# Substitutions in a minibinder for a Solanaceae S-protein homolog

The starting design is a 67-residue minibinder that lays two helices against an S-protein homolog from Solanaceae. Its first helix runs along the target's hydrophobic N-terminal helix, while its second reaches across neighboring loops.

Target sequence: MTKNFFILLIIFLYITNGKVDSRIEVHVVDALPNNDIPLSLHCASKDDDLGYHYPKVGDDFHFHFYPKLFGHTLFFCHFWWGKKDAAFDVYTYELSPNCSWDDRSISYCYWKVQEDGFYMGPSLNEVKKMHDWN

Starting design: NHPFSPAERELLIVIARILIEMLEEEMEERKRRREEAGEEASEEEKEEDEMLLMMYYYFEFELRRLQ

Backbone model:
Amino acid sequence: MTKNFFILLIIFLYITNGKVDSRIEVHVVDALPNNDIPLSLHCASKDDDLGYHYPKVGDDFHFHFYPKLFGHTLFFCHFWWGKKDAAFDVYTYELSPNCSWDDRSISYCYWKVQEDGFYMGPSLNEVKKMHDWN
Amino acid sequence: NHPFSPAERELLIVIARILIEMLEEEMEERKRRREEAGEEASEEEKEEDEMLLMMYYYFEFELRRLQ
Repeated sequence: MTKNFFILLIIFLYITNGKVDSRIEVHVVDALPNNDIPLSLHCASKDDDLGYHYPKVGDDFHFHFYPKLFGHTLFFCHFWWGKKDAAFDVYTYELSPNCSWDDRSISYCYWKVQEDGFYMGPSLNEVKKMHDWN
Repeated sequence: NHPFSPAERELLIVIARILIEMLEEEMEERKRRREEAGEEASEEEKEEDEMLLMMYYYFEFELRRLQ
């Protein structure tokens, strides 16, 4: 890293004055066709185990966290639906372009769990398919 | 209402874009250097690359917030 990088970094941090109120909310929405076969999910990061959840169609399991300049933020989830399962990262910094912002410094990342797979986007109405069931 | 004046916001946007570009260049140069040498990244180099990537997305995140 060059000297100019650190100078600009310091200026950025000085102007922001530690006002890092940016927060990320990850929403996992059950969009399955019905509740005849239950959905189970388990999500975790290195530091936080978010536990097991059993949403019903229309339910919105969600959590939030704050970005760190020198920290790694990765959340993964494992999903079970009858004989099907899937496991993948639901948040990494690489995935963040798929999320939205509002003017209040909250980034929303939506996942829809559907019969044919898993969709991600900035809102429930603006998603693209990311994964299949195994 | 935003926490920054319009002038502060514009300056932060410019700085974030420059920082992002410098991070992209550093990551590409490290990849290119290893490819030319026929080397794979060591564990220490993998950790350093991950840190660069995390900083990259941090400023991408801040840039989206500022716009």

All structures and binding effects here are computed estimates that await experimental confirmation. Each candidate is made from, and compared with, the best design so far, called the baseline. Residues belong to the binder unless marked as the target's.

## L19V

How would L19V change the interaction with the target? It likely wouldn't change predicted binding. In the first helix, L19 touches target F5, L8 and L9. Valine loses only L9, suggesting that a smaller hydrophobic side chain suffices. The baseline stays.

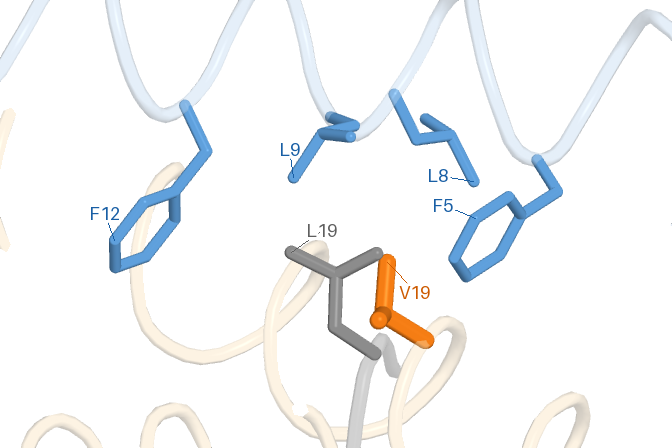
L19V beside target F5, L8 and L9, with the old side chain gray, the new one orange and target residues blue. Each close-up shows one of several predicted models, with close polar atoms joined by dashes; only those that persist from model to model count as bonds in the text.

## F4Y/R64E

Is F4Y/R64E harmful or helpful? Harmful, the prediction suggests. Loop residue 4 loses target I15, while in the second helix residue 64 loses target P97 and F61 loses target P67. Thinner packing may be responsible, through either substitution.

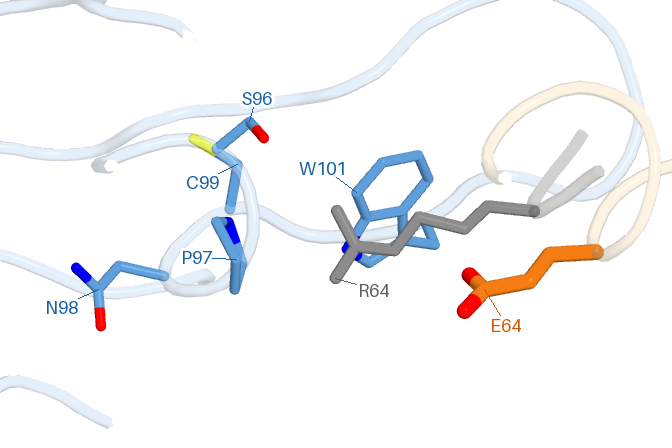
R64E beside target P97 and W101.

## F4L/R64F

With budget only for improved binding, does F4L/R64F qualify? It doesn't; predicted binding is flat. L4 trades target I15 and T16 for K19, and F64 keeps only target W101. A new salt bridge from E8 to target K19 may offset the losses.

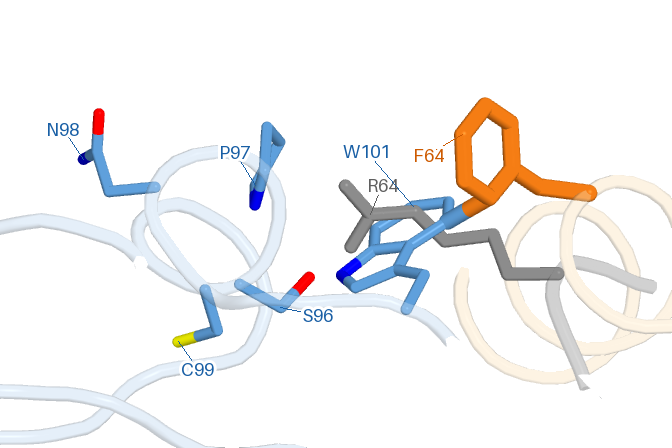
R64F beside target P97 and W101.

## L19G/E50I

How would L19G/E50I change the interaction? It is predicted to weaken it greatly, and no reliable pose emerges. Glycine removes the side chain facing target F5, L8 and L9 and tends to destabilize helices. In the second helix, isoleucine cannot reproduce E50's hydrogen bond to target H72. Either could matter.

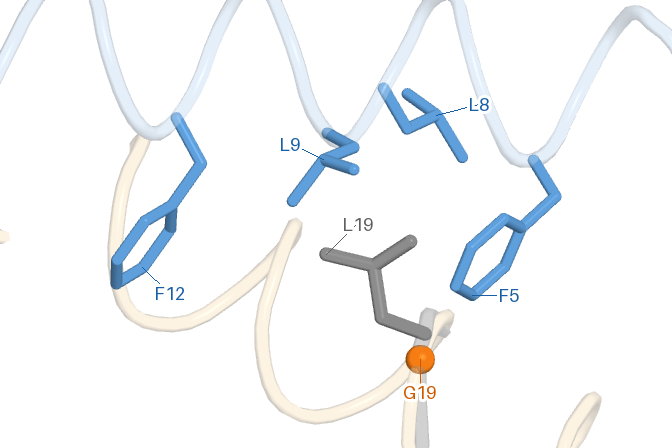
L19G laid onto the earlier design's pose, near target F5, L8 and L9.

## A16E

Is A16E harmful or helpful? Very harmful to modelled binding, apparently. In the first helix, A16 only grazes target F12. Glutamate probably forces bulk and charge into a tight hydrophobic space, though the candidate cannot be placed confidently.

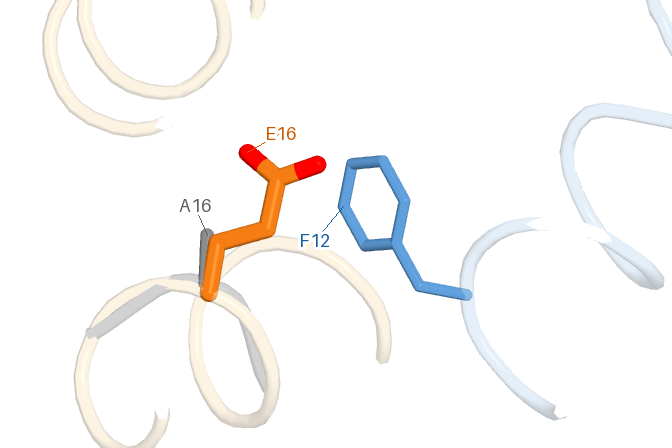
A16E laid onto the earlier design's pose, near target F12.

## F61V

If only improvements are funded, does F61V qualify? No; computed binding is about level. F61 spans target S22, I24, P67, W101 and S107, whereas valine reaches only W101. A new hydrogen bond from R65 to target S107 may compensate.

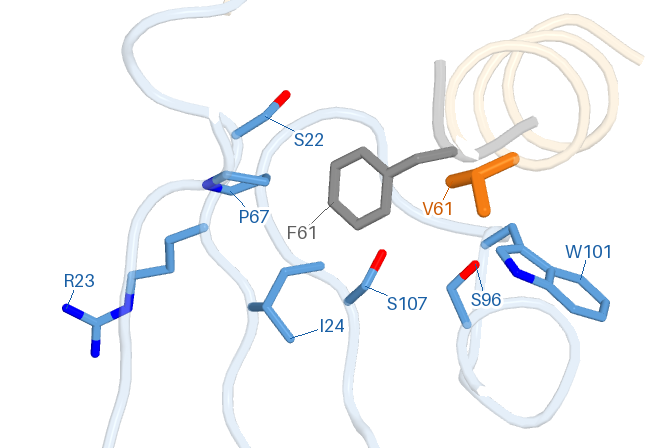
F61V beside target I24, P67, W101 and S107.

## M54N

What would M54N do to the interaction? It is predicted to strengthen it. In the second helix, M54 rests against target G71, H72 and Y93. Asparagine hydrogen-bonds to the backbone of target K68, L69 and G71, and also to target Y93. Its short amide seems well suited to this loop's exposed backbone. M54N joins the baseline.

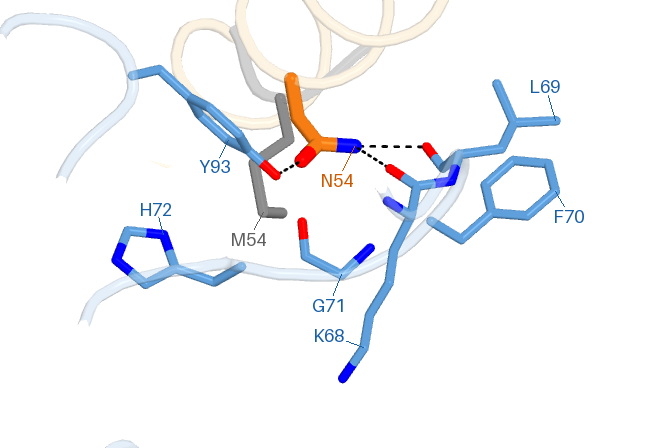
M54N beside target K68, L69, G71 and Y93.

## I15Y/F59Y

Does I15Y/F59Y harm or help? It apparently does great harm to predicted binding, leaving no dependable pose. From different helices, I15 meets target L8, I11 and F12, and F59 meets target L9, F12 and L69. Added bulk and buried hydroxyls plausibly disrupt this hydrophobic patch, but neither substitution is tested alone.

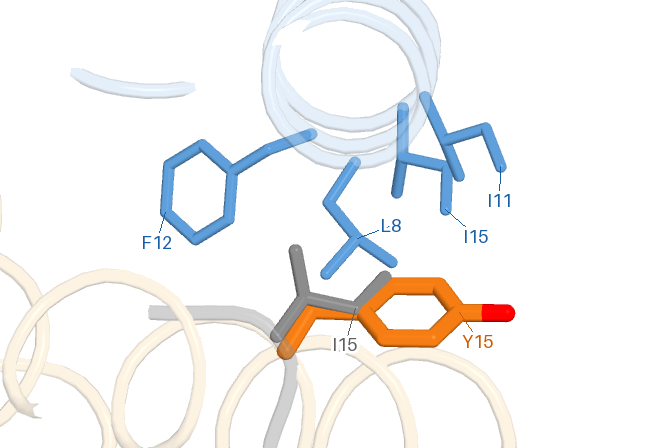
I15Y beside target L8, I11 and F12.

## L19K/F61L

On a budget reserved for improvements, does L19K/F61L qualify? It doesn't; expected binding falls sharply. The pose shifts, moving residue 19 from target F5, L8 and L9 to target L13 and T16, with hydrogen bonding to the latter. L61 keeps most of F61's contacts. Since F61V is tolerated, lysine's charge is the likelier cause.

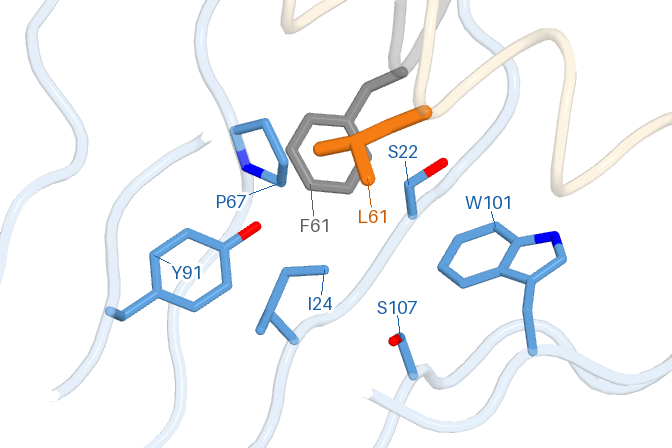
F61L beside target I24, P67 and W101.

## I18F

How would I18F affect the interaction? Predicted binding likely wouldn't change. Either side chain touches target L8 from the first helix, so the ring finds no new partner, and M22 loses target N4.

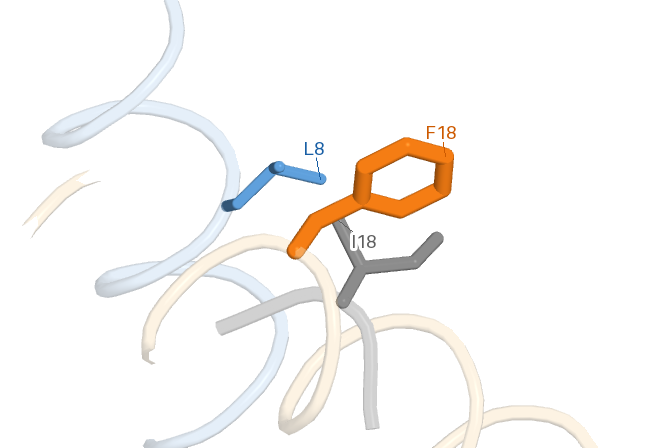
I18F beside target L8.

## E60R/R65A

Is E60R/R65A harmful or helpful? Helpful to computed binding, apparently. Late in the second helix, residue 60 has no persistent target contact before or after, and alanine merely brushes target S22 and S105, where R65 rests in the baseline. These contacts don't explain the gain. Both substitutions carry forward.

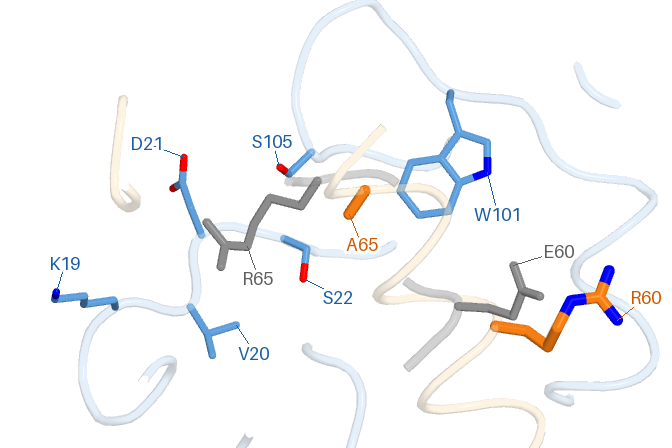
E60R/R65A with target S22, W101 and S105.

## L19W/Y58V

With funds only for better binders, does L19W/Y58V qualify? No; predicted binding goes down. Tryptophan gains target M1 and a hydrogen bond to the backbone of target F5 but loses target L8. M22, L23 and E26 also lose contacts, perhaps through crowding. In the second helix, V58 loses target K68, so the cost may be shared.

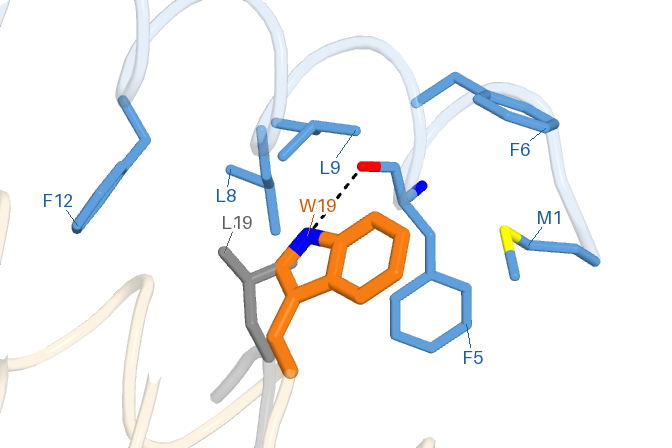
L19W beside target M1, F5, L8 and L9.

## I15L/N54Y

How would I15L/N54Y change the interaction? It is expected to weaken it. L15 loses target I11. Y54 hydrogen-bonds to target H72 but gives up asparagine's bonds to the backbone of target K68 and G71. The ring may fit this loop less well, although leucine could also contribute.

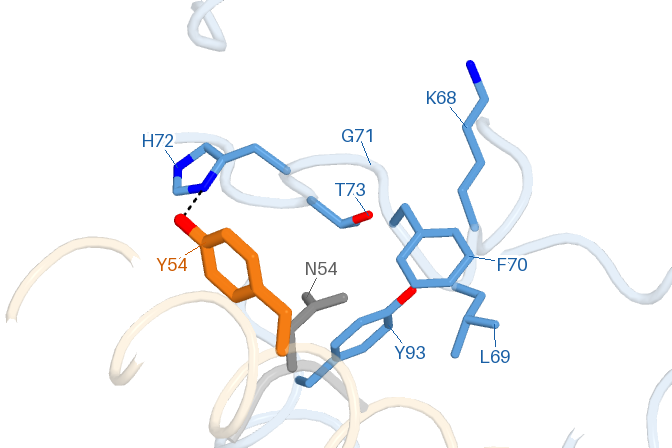
N54Y beside target K68, G71 and H72.

## L19T/E62T

Does L19T/E62T hurt or help? It appears to hurt modelled binding. The smaller, more polar T19 keeps only target F5. In the second helix, T62 gains target V20 but loses glutamate's hydrogen bond to target S22. These losses seem to outweigh new contacts around target W101.

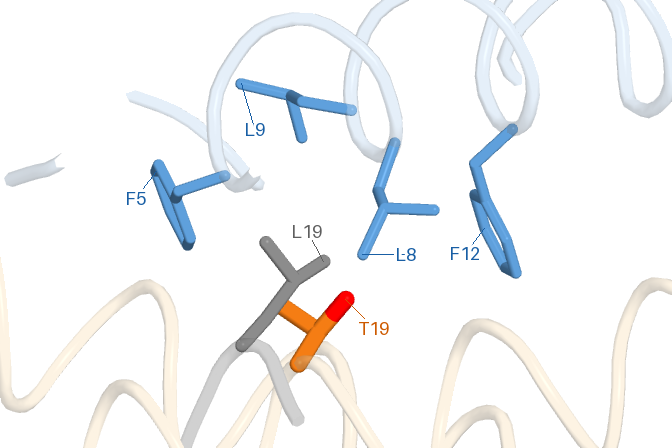
L19T beside target F5, L8 and L9.

## E8Q/N54M

If the budget covers only gains, does E8Q/N54M qualify? It doesn't; computed binding drops. In the first helix, Q8 loses the salt bridge to target K19, while methionine gives up the bonds to the backbone of target K68 and G71. This agrees with M54N's earlier benefit, leaving E8Q's share unknown.

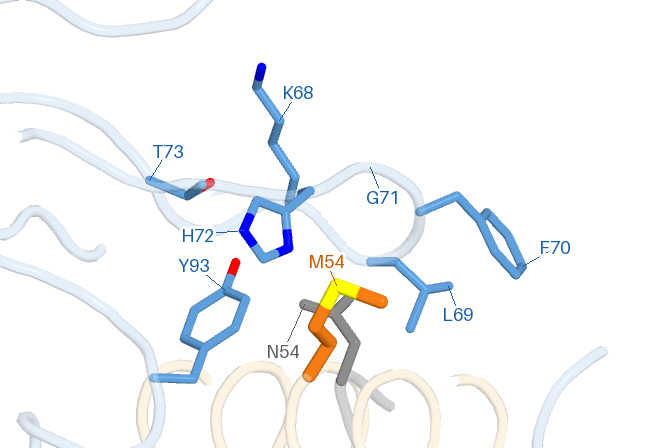
N54M beside target K68, G71, H72 and Y93.

## Y57T/F61G

What would Y57T/F61G do to the interaction? It is predicted to weaken it severely. T57 exchanges packing against target Y93 and E94 for a hydrogen bond to target S96. G61 loses target I24 and P67 and scarcely reaches target S22 and W101. Removing both rings probably strips too much surface, and glycine may loosen the second helix.

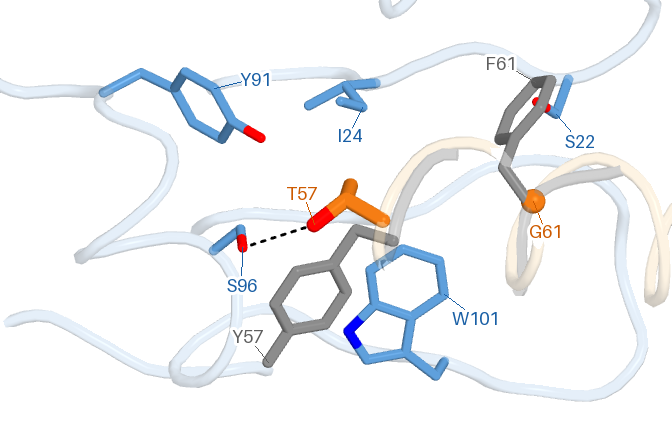
Y57T/F61G near target I24, S96 and W101, with the old binder laid onto the new pose.

## P3S/F4H

Is P3S/F4H harmful or helpful? Helpful, according to the prediction. In the opening loop, residue 3 grazes target D21 instead of K19, and H4 keeps target T16 while losing I15 and K19. Farther away, Y58 gains target V20, and E62 hydrogen-bonds to the backbone of target D21, despite their like charges. N54 loses its bond to target G71, so the mixed contacts offer no clear explanation. Both substitutions are kept.

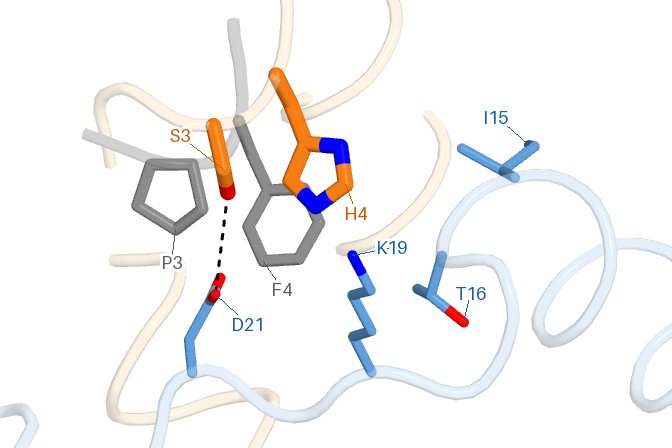
P3S/F4H beside target I15, T16, K19 and D21.

## P3S/F4H/M54N/E60R/R65A

The best design combines these substitutions. It is predicted to bind far better than the start, with a confidently modelled interface.

Final design: NHSHSPAERELLIVIARILIEMLEEEMEERKRRREEAGEEASEEEKEEDEMLLNMYYYFRFELRALQ

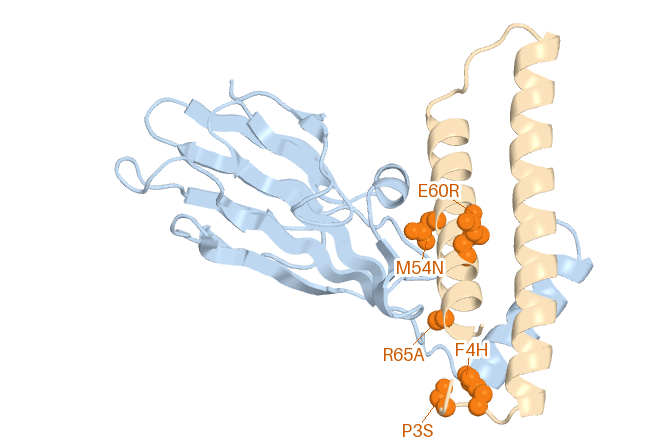
The final complex, with the target pale blue, the binder pale orange and side chains that differ from the start as orange spheres.

## What this target wants

The predictions favor a hydrophobic face, including L12, I15, L19 and F59, against the target's N-terminal helix. Position 19 accepts leucine or valine, while candidates with glycine, lysine, threonine or tryptophan there fare worse, always alongside another substitution. Position 16 strongly prefers alanine to glutamate.

At position 54, the predictions favor asparagine, whose amide bonds to the target's loop backbone around K68 and L69. Y57, Y58 and F61 supply the surrounding packing, although valine is tolerated at 61. S3/H4 and R60/A65 are supported only as pairs. The changes to avoid appear to be charge or extra bulk in the middle of the hydrophobic face, and removal of the rings at 57 and 61 together.